The target was the bacterial tRNA threonylcarbamoyladenosine biosynthesis protein TsaE.

Target sequence: MKRESSYIEIITSSAQQTKELACLIGGKLKKGDILALSGELGSGKTCFVSGLARGLGIGEEYKITSPTFTLINEYPGRCNLYHFDVYRLSGCAEFEELGYEEYFWGDGIVAIEWAEKIAPILPPSIFSIQFDYIDENRRKIRINGLAGRVKELARDLGTEVG

Starting minibinder sequence: NEEREERLRRFIRDRKKRLVKHIRKYRELRASGDGDEEKIIRRLHLIQNSRIRLARLRRELAAAQ

Structure prediction before any mutation:
């Protein structure tokens, strides 16, 4: 069901701060959540996913790297984290051939780097996260989603919704 | 538990079908002589993903039994 959407916007001053933000968010994710990550190379998407992994209780022995060649990496935590990188896919047709449905409607959390390439496939009630490069150390991270979910995150992060 | 086991068995079945389909399409690309390296490489990535996913699913199923 579609609901009103809302957003929060946070500026981080280091990769560590981006990971810490993502860790807090990861602690609040629920089975079935899908996070669509958009932003230029080096904007913090993979760093953010590594933070999500920590918040899901995924052990530090699992090195979180972008799955450019494997397309999907899977990590065991509080629930499974399915980390997609769709950069090398030509678009929605090849993504459909991947068999994404078992991940989207399965037993875990989905994080998709370069998600803009498959925008028509994405469900309407997901988290959409835009990463913008401010300078060498700072990133602007805008988190959009269902208003109730975003307000819950904002409260836990000590920030205001927009 | 039995519900998770049944889900894993379904995922394994479906992924096996996808792997076969991907291998067939790969062979068709090679046989056609189309020579588009990007298409061939992308098909190889889909095959690799399916093999990795199957290995993971089989491990999870074994652990659930």
């Amino acid at each position: 069901m579609k609901r009103e959407s809302s957003y929060i916007e946070i500026i981080t001053s280091s990769a560590q701060q981006t990971k810490e933000l993502a860790c807090l968010i990861g602690g609040k994710l629920k089975k079935g959540d899908i996070l669509a990550l958009s932003g230029e190379l080096g904007s913090g998407k993979t760093c953010f996913v590594s933070g999500l992994a920590r918040g899901l209780g995924i052990g530090e022995e699992y090195k979180i790297t972008s799955p450019t060649f494997t397309l999907i990496n899977e990590y065991p935590g509080r629930c499974n984290l399915y980390h997609f990188d769709v950069y090398r896919l030509s678009g929605c047709a090849e993504f459909e051939e991947l068999g994404y449905e078992e991940y989207f409607w399965g037993d875990g959390i989905v994080a998709i780097e370069w998600a803009e390439k498959i925008a028509p496939i994405l469900p309407p009630s997901i988290f959409s996260i835009q990463f913008d490069y401010i300078d060498e150390n700072r990133r602007k991270i805008r988190i959009n989603g269902l208003a109730g979910r975003v307000k819950e995150l904002a409260r836990d992060l000590g920030t205001e919704v927009g | 538990n039995e519900e998770r086991e049944e889900r894993l068995r379904r995922f394994i079945r479906d992924r096996k079908k996808r792997l076969v389909k991907h291998i067939r399409k790969y062979r068709e690309l090679r046989a056609s002589g189309d020579g588009d390296e990007e298409k061939i490489i992308r098909r190889l990535h889909l095959i690799q993903n399916s093999r990795i996913r199957l290995a993971r699913l089989r491990r999870e199923l074994a652990a659930a039994q």

All structures and binding effects described here were predicted by computer, not measured at the bench.

The first variant was R18V, in the binder's first helix. Arg18 formed a salt bridge with the target's Glu101, hydrogen-bonded to the backbone of Glu96 and Glu97, and rested against Gly99. Modelled with the target, the variant seemed no different as a binder, so the starting design remained the baseline. Valine only grazed the target's Glu97, Leu98 and Gly99, while binder Leu57 settled against Glu102. Arginine's polar bonds apparently brought little net benefit.

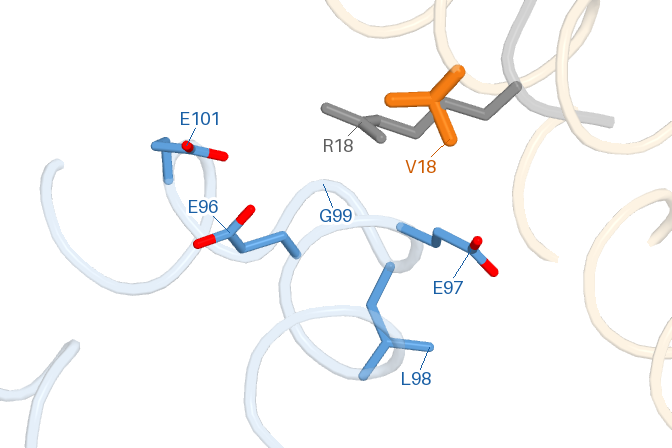
R18V beside target residues Glu96 to Gly99 and Glu101, with the old side chain gray, the new one orange and the target's residues blue. Throughout, dashed lines are the polar contacts of just the one model drawn; some don't hold up in repeat predictions, and the text doesn't count them.

L57Q changed a second-helix leucine that just brushed the target's Glu102. In the model, the swap appeared to leave the design worse at binding, and it was dropped. The variant could not be placed reliably on the target. So light a contact hardly explained the loss, though leucine may have helped stabilize the binder's helices.

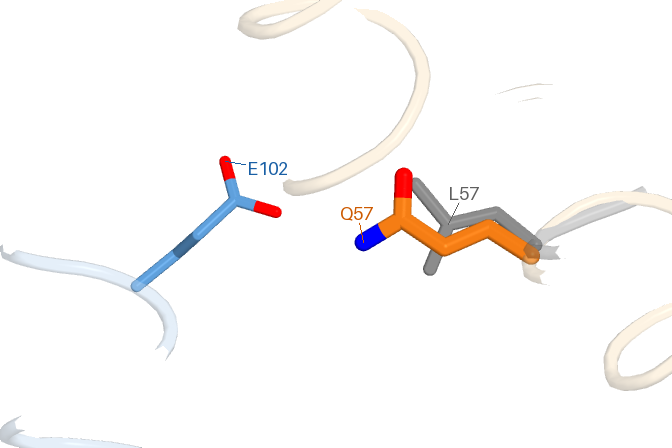
L57Q near the target's Glu102, with the variant overlaid on the baseline's pose.

V20A trimmed a first-helix valine that had no consistent contact with the target. The prediction was that binding would probably be untouched, and the baseline stood. Alanine made no lasting contact either, as expected for a position outside the interface.

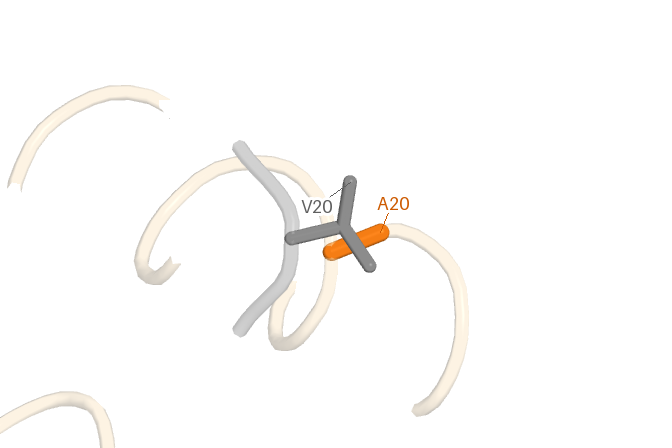
V20A, with no target residue near enough to draw.

F11R/I52Q/E60H altered both helices. Phe11 lay against the target's Glu102, Ile52 leaned on Thr70, and Glu60 sat near the like-charged Glu74. The computed interaction kept roughly the baseline's strength, and the swaps were not adopted. Arg11 skimmed the target's Glu102 and Gly106, while Gln52 and His60 found no regular partners. Relief of charge repulsion may have offset lost packing, but the effects could not be separated.

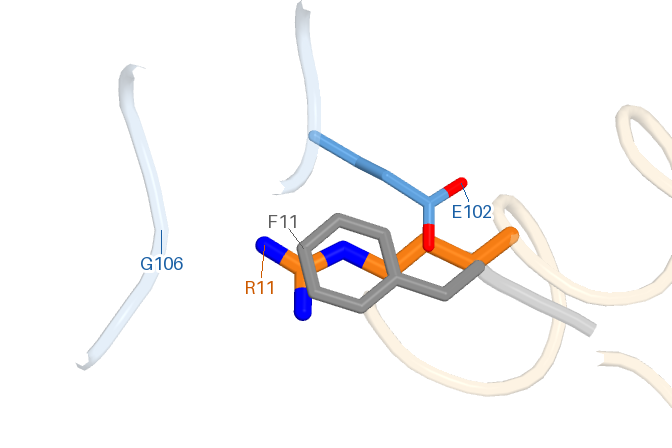
F11R with the target's Glu102 and Gly106.

R43K exchanged one positive residue for another in the second helix, where Arg43 formed a salt bridge with the target's Glu97. The modelled variant seemed to bind about as well as the baseline, so arginine stayed. Lysine made the same bridge, suggesting that either side chain could supply the charge.

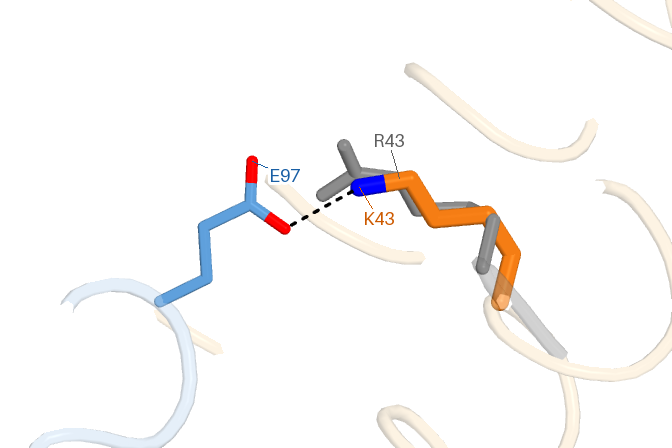
R43K next to the target's Glu97.

R18L returned to the arginine that bridged to the target's Glu101 and bonded to the backbone of Glu96 and Glu97. In the model, this swap appeared to make the design better at binding, and it became the baseline. Leu18 gave up those bonds and lay against target Glu97. Leucine reaches farther than valine and favors helices more, which may explain why only it helped: it could cover the carbon stretch of the glutamate side chain.

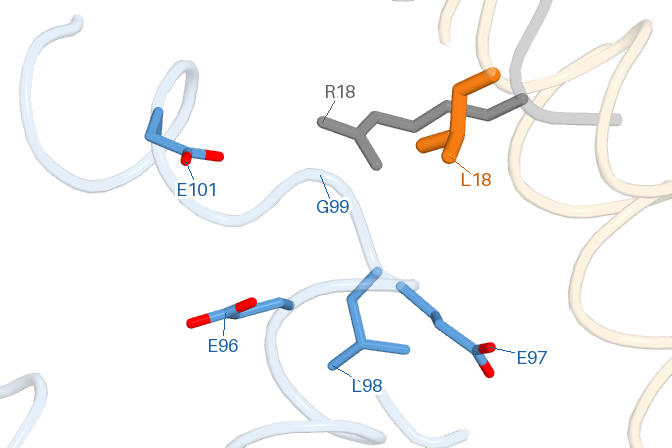
R18L alongside target residues Glu96 to Gly99 and Glu101.

Next came R7Y/F11N/N49Y. In the first helix, Arg7 paired with the target's Asp107 and Phe11 rested on Glu102; in the second, Asn49 lightly touched the target's Ile72, Leu98 and Tyr103. Binding was predicted to be severely compromised, and the variant was discarded. No dependable bound arrangement emerged. A bulky tyrosine may not have fitted at position 49, but any of the three swaps could have contributed.

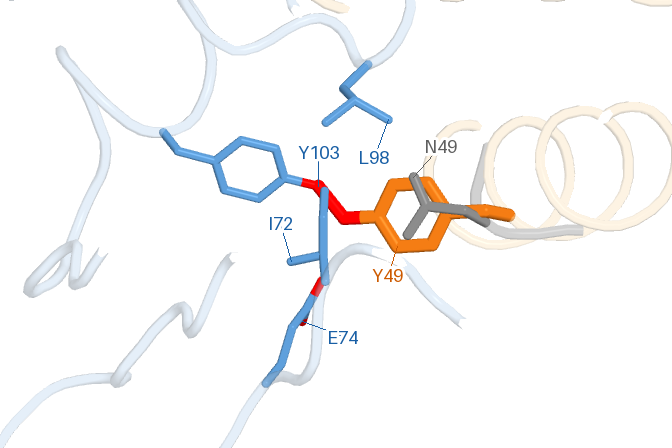
N49Y among the target's Ile72, Glu74, Leu98 and Tyr103.

R15L replaced a first-helix arginine that hydrogen-bonded to the backbone of the target's Leu98 and Gly99 and formed a salt bridge with Glu102. The computed interaction lost a great deal of strength against the baseline, so Arg15 stayed. The variant's position on the target was uncertain. Leucine can make none of those polar bonds, which suggested that this arginine, unlike the one at position 18, was an anchor.

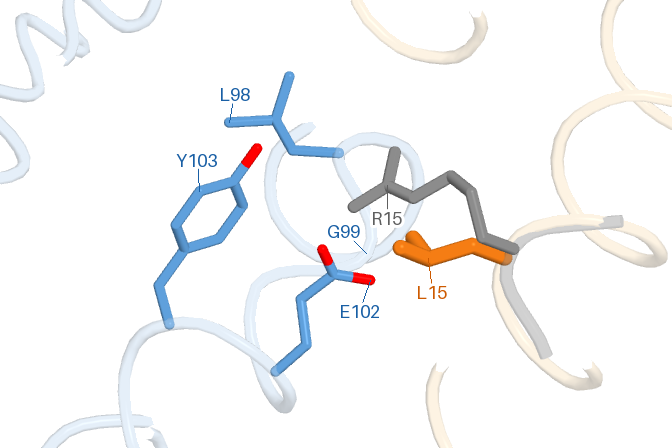
R15L overlaid on the baseline's pose, near the target's Leu98, Gly99, Glu102 and Tyr103.

N49D put a negative charge where Asn49 grazed the target's Ile72, Leu98 and Tyr103. Modelled in the complex, the variant seemed a far weaker binder and was set aside. It had no well-defined binding mode. Aspartate is almost the same size as asparagine, so the likely problem was placing a charge beside hydrophobic residues on an already acidic surface.

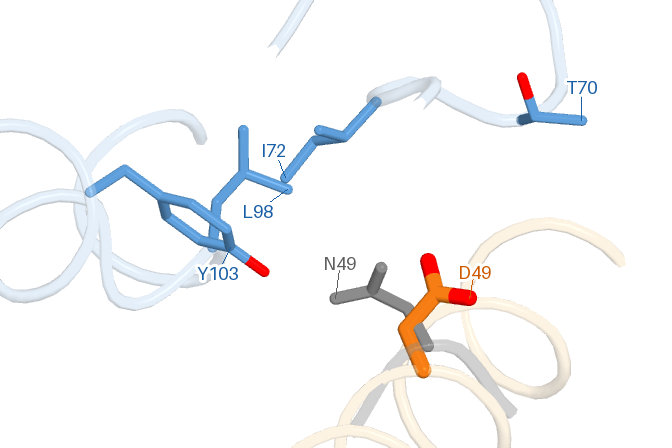
N49D with the target's Thr70, Ile72, Leu98 and Tyr103.

R7Y/R53T exchanged two arginines. Arg7 paired with the target's Asp107, while Arg53, in the second helix, bridged Glu74 and Glu102 and lay against Tyr103. In the model, the pair left the design much worse at binding, and neither was kept. The new contacts could not be trusted. Threonine is too short to span those glutamates and has no charge, making it a plausible culprit, although R7Y was never tested alone.

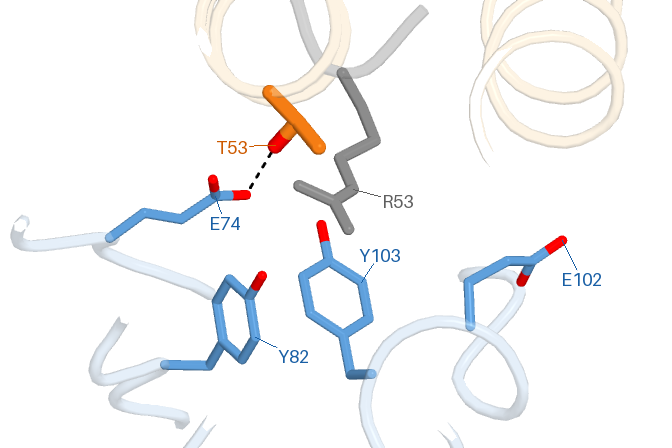
R53T facing the target's Glu74, Tyr82, Glu102 and Tyr103.

L46T changed a second-helix leucine in glancing contact with the target's Leu71, Glu97 and Leu98. The prediction was that binding would probably suffer badly, so leucine remained. No convincing complex formed. The light contacts did not account for so large an effect, but the smaller, more polar threonine may have covered the target's leucines poorly or weakened the helix.

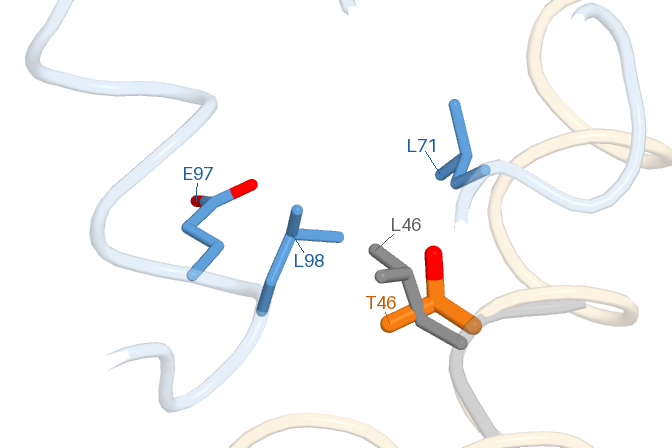
L46T superimposed on the baseline's pose, beside the target's Leu71, Glu97 and Leu98.

R42M lay one turn earlier in that helix, where Arg42 bonded to the backbone of the target's Arg88 and formed a salt bridge with Glu94. The computed interaction gained strength over the baseline, and the swap was carried forward. Met42 brushed the target's Leu71, Arg88 and Leu89, and binder Lys21 picked up a salt bridge with Glu97. A flexible, uncharged side chain probably suited this patch of leucines and a positive residue better.

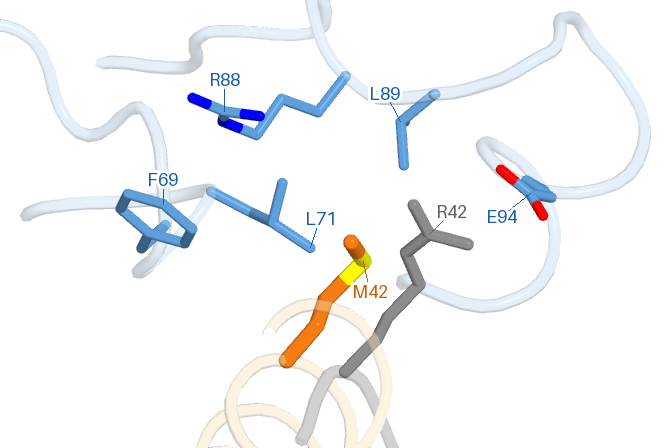
R42M amid the target's Phe69, Leu71, Arg88, Leu89 and Glu94.

K21L/I52H followed. Lys21, in the first helix, lay along the target's Glu97 and paired with its charge, while Ile52 by then had no consistent contact. The modelled variant seemed a stronger binder and became the baseline. Leu21 still nestled against Glu97, and His52 just reached target Glu74. Elsewhere, binder Arg10 bridged to the target's Glu101, Met42 met Phe69, and Leu57 met Glu102. The gain may have come from a closer overall fit, and neither swap could be credited alone.

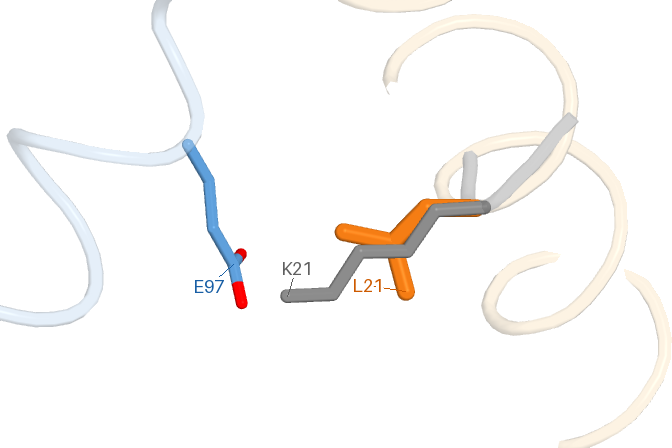
K21L beside the target's Glu97.

F11R was then tried by itself, with Phe11 now resting against the target's Glu101 and Glu102. In the model, it appeared to leave the design far worse at binding, so Phe11 stayed. Arg11 only skimmed the target's Glu102, Trp105 and Gly106. Binder Arg7, Met42 and His45 gained contacts and Asp14 escaped a like charge, but Arg10 lost its bridge to target Glu101 and Leu18 its packing against Glu97. The ring perhaps helped seat the first helix in this baseline; the earlier, neutral result with F11R had involved a different background and two companion swaps.

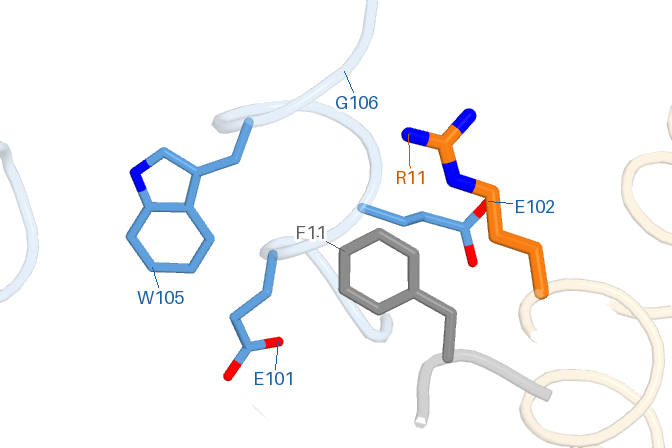
F11R with the target's Glu101, Glu102, Trp105 and Gly106.

E5I/M42R combined a swap at Glu5, which had no regular target partner, with a reversal at Met42, which sat against the target's Phe69, Leu71 and Arg88. Binding was expected to be heavily compromised, and the baseline held. The variant found no reliable placement. Restoring a positive charge near target Arg88 was the likelier cause, given the gain from R42M, but earlier designs had accommodated Arg42, and E5I could not be excluded.

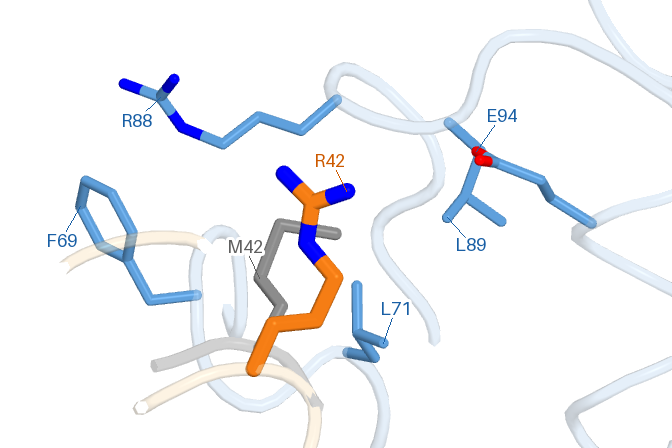
M42R near the target's Phe69, Leu71, Arg88, Leu89 and Glu94.

R7M/H45N/R56I changed Arg7, which by then only grazed the target's Trp105, and two second-helix residues. His45 leaned on the target's Phe69 and Thr70, and Arg56 formed salt bridges with Glu74 and Asp107. The predicted interaction grew stronger than the baseline's, and all three swaps were kept. Asn45 hydrogen-bonded to the backbone of Phe69 while staying against Thr70. Met7 had no lasting contact, and Ile56 scarcely reached Glu74, which now hydrogen-bonded to binder His52. The new bonds may have outweighed the lost bridges, though no swap was isolated.

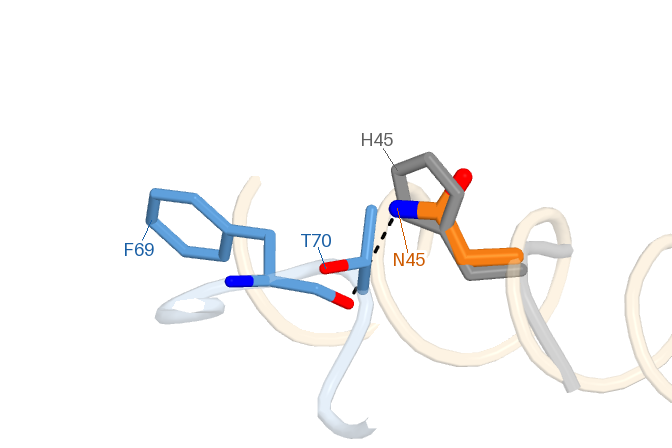
H45N beside the target's Phe69 and Thr70.

S50H/L57H placed two histidines in the second helix. Ser50 had no consistent contact, and Leu57 rested on the target's Glu102. Modelled with the target, the variant seemed a weaker binder and was dropped. His50 bonded to the backbone of target Glu97 and, along with binder Leu46, pressed against Leu98, while His57 hydrogen-bonded to Glu102. However, binder Arg10 and Phe11 lost their contacts with target Glu101, and Arg43 lost its bridge to Glu97. The new contacts apparently displaced more useful ones.

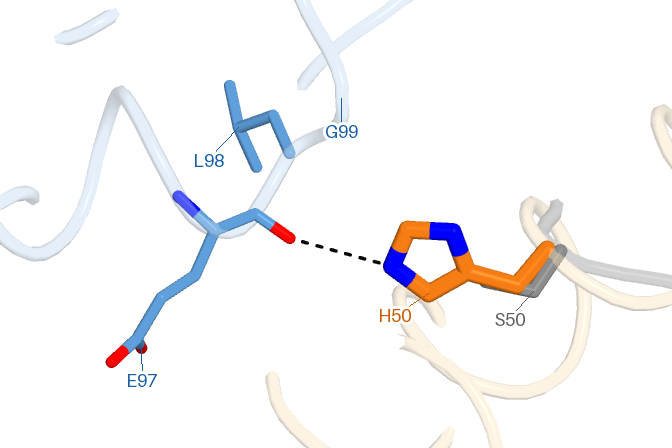
S50H with the target's Glu97, Leu98 and Gly99.

D14R reversed the charge of a first-helix aspartate that sat close to the target's similarly negative Glu101. The prediction was that binding would probably improve, and the swap was kept. Arg14 hydrogen-bonded to the backbone of target Glu96, although binder Arg10 lost its bridge to Glu101. Removing a repulsion while adding a backbone bond plausibly more than covered that cost.

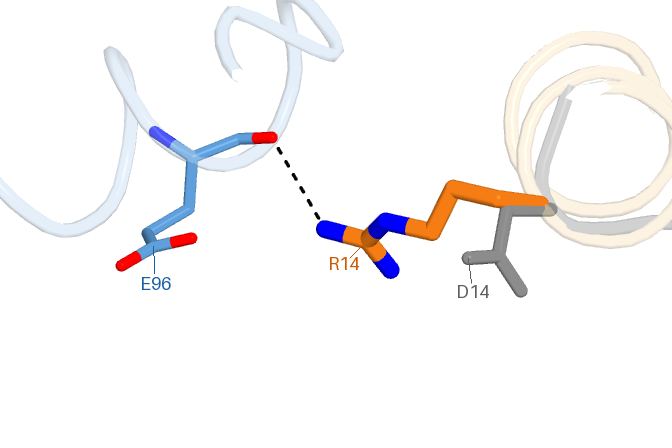
D14R next to the target's Glu96.

That variant was the best overall. It carried R7M/D14R/R18L/K21L/R42M/H45N/I52H/R56I, had a confidently modelled interface, and was predicted to bind far better than the starting design.

Final sequence: NEEREEMLRRFIRRRKKLLVLHIRKYRELRASGDGDEEKIIMRLNLIQNSRHRLAILRRELAAAQ

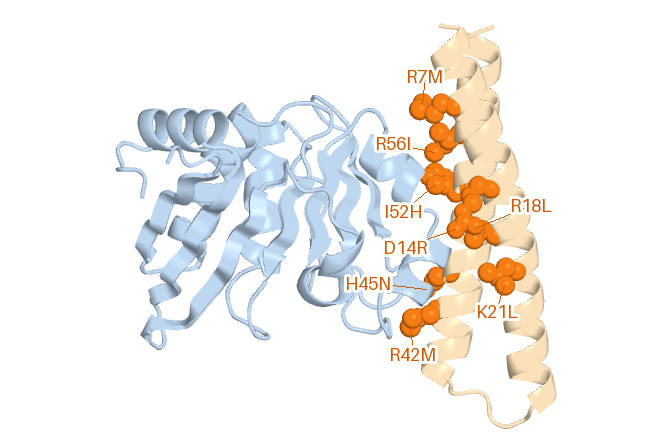
The whole final complex, with the target pale blue, the binder pale orange and the side chains that differ from the start as orange spheres.

Against this largely acidic face of TsaE, the predictions favored positive charge in specific places. Binder Arg15 held the target's Leu98 and Gly99 backbone along with Glu102, Arg53 spanned Glu74 and Glu102, and Arg14 reached the backbone of Glu96. Binder Lys25 and either arginine or lysine at position 43 paired with target Glu97.

Around those polar contacts, the predictions favored hydrophobic side chains, sometimes even at the price of a salt bridge: binder Phe11 against the target's Glu101 and Glu102, Leu18 and Leu21 against Glu97, and Met42 and Leu46 on the patch around Leu71. Neutral hydrogen-bonding residues completed the second helix's interface, with Asn45, Asn49 and His52 meeting the target's Phe69 backbone, Tyr103 and Glu74, respectively. The support for positions 21, 45, 52 and 53 came only from combined swaps.

The predictions argued against acidic residues at binder positions 14 and 49, against giving up Arg15 or, in the later designs, Phe11, and against the polar replacements tried for Leu46 and Leu57. Extra contacts alone did not ensure stronger computed binding, so each new one had to be weighed against those it displaced.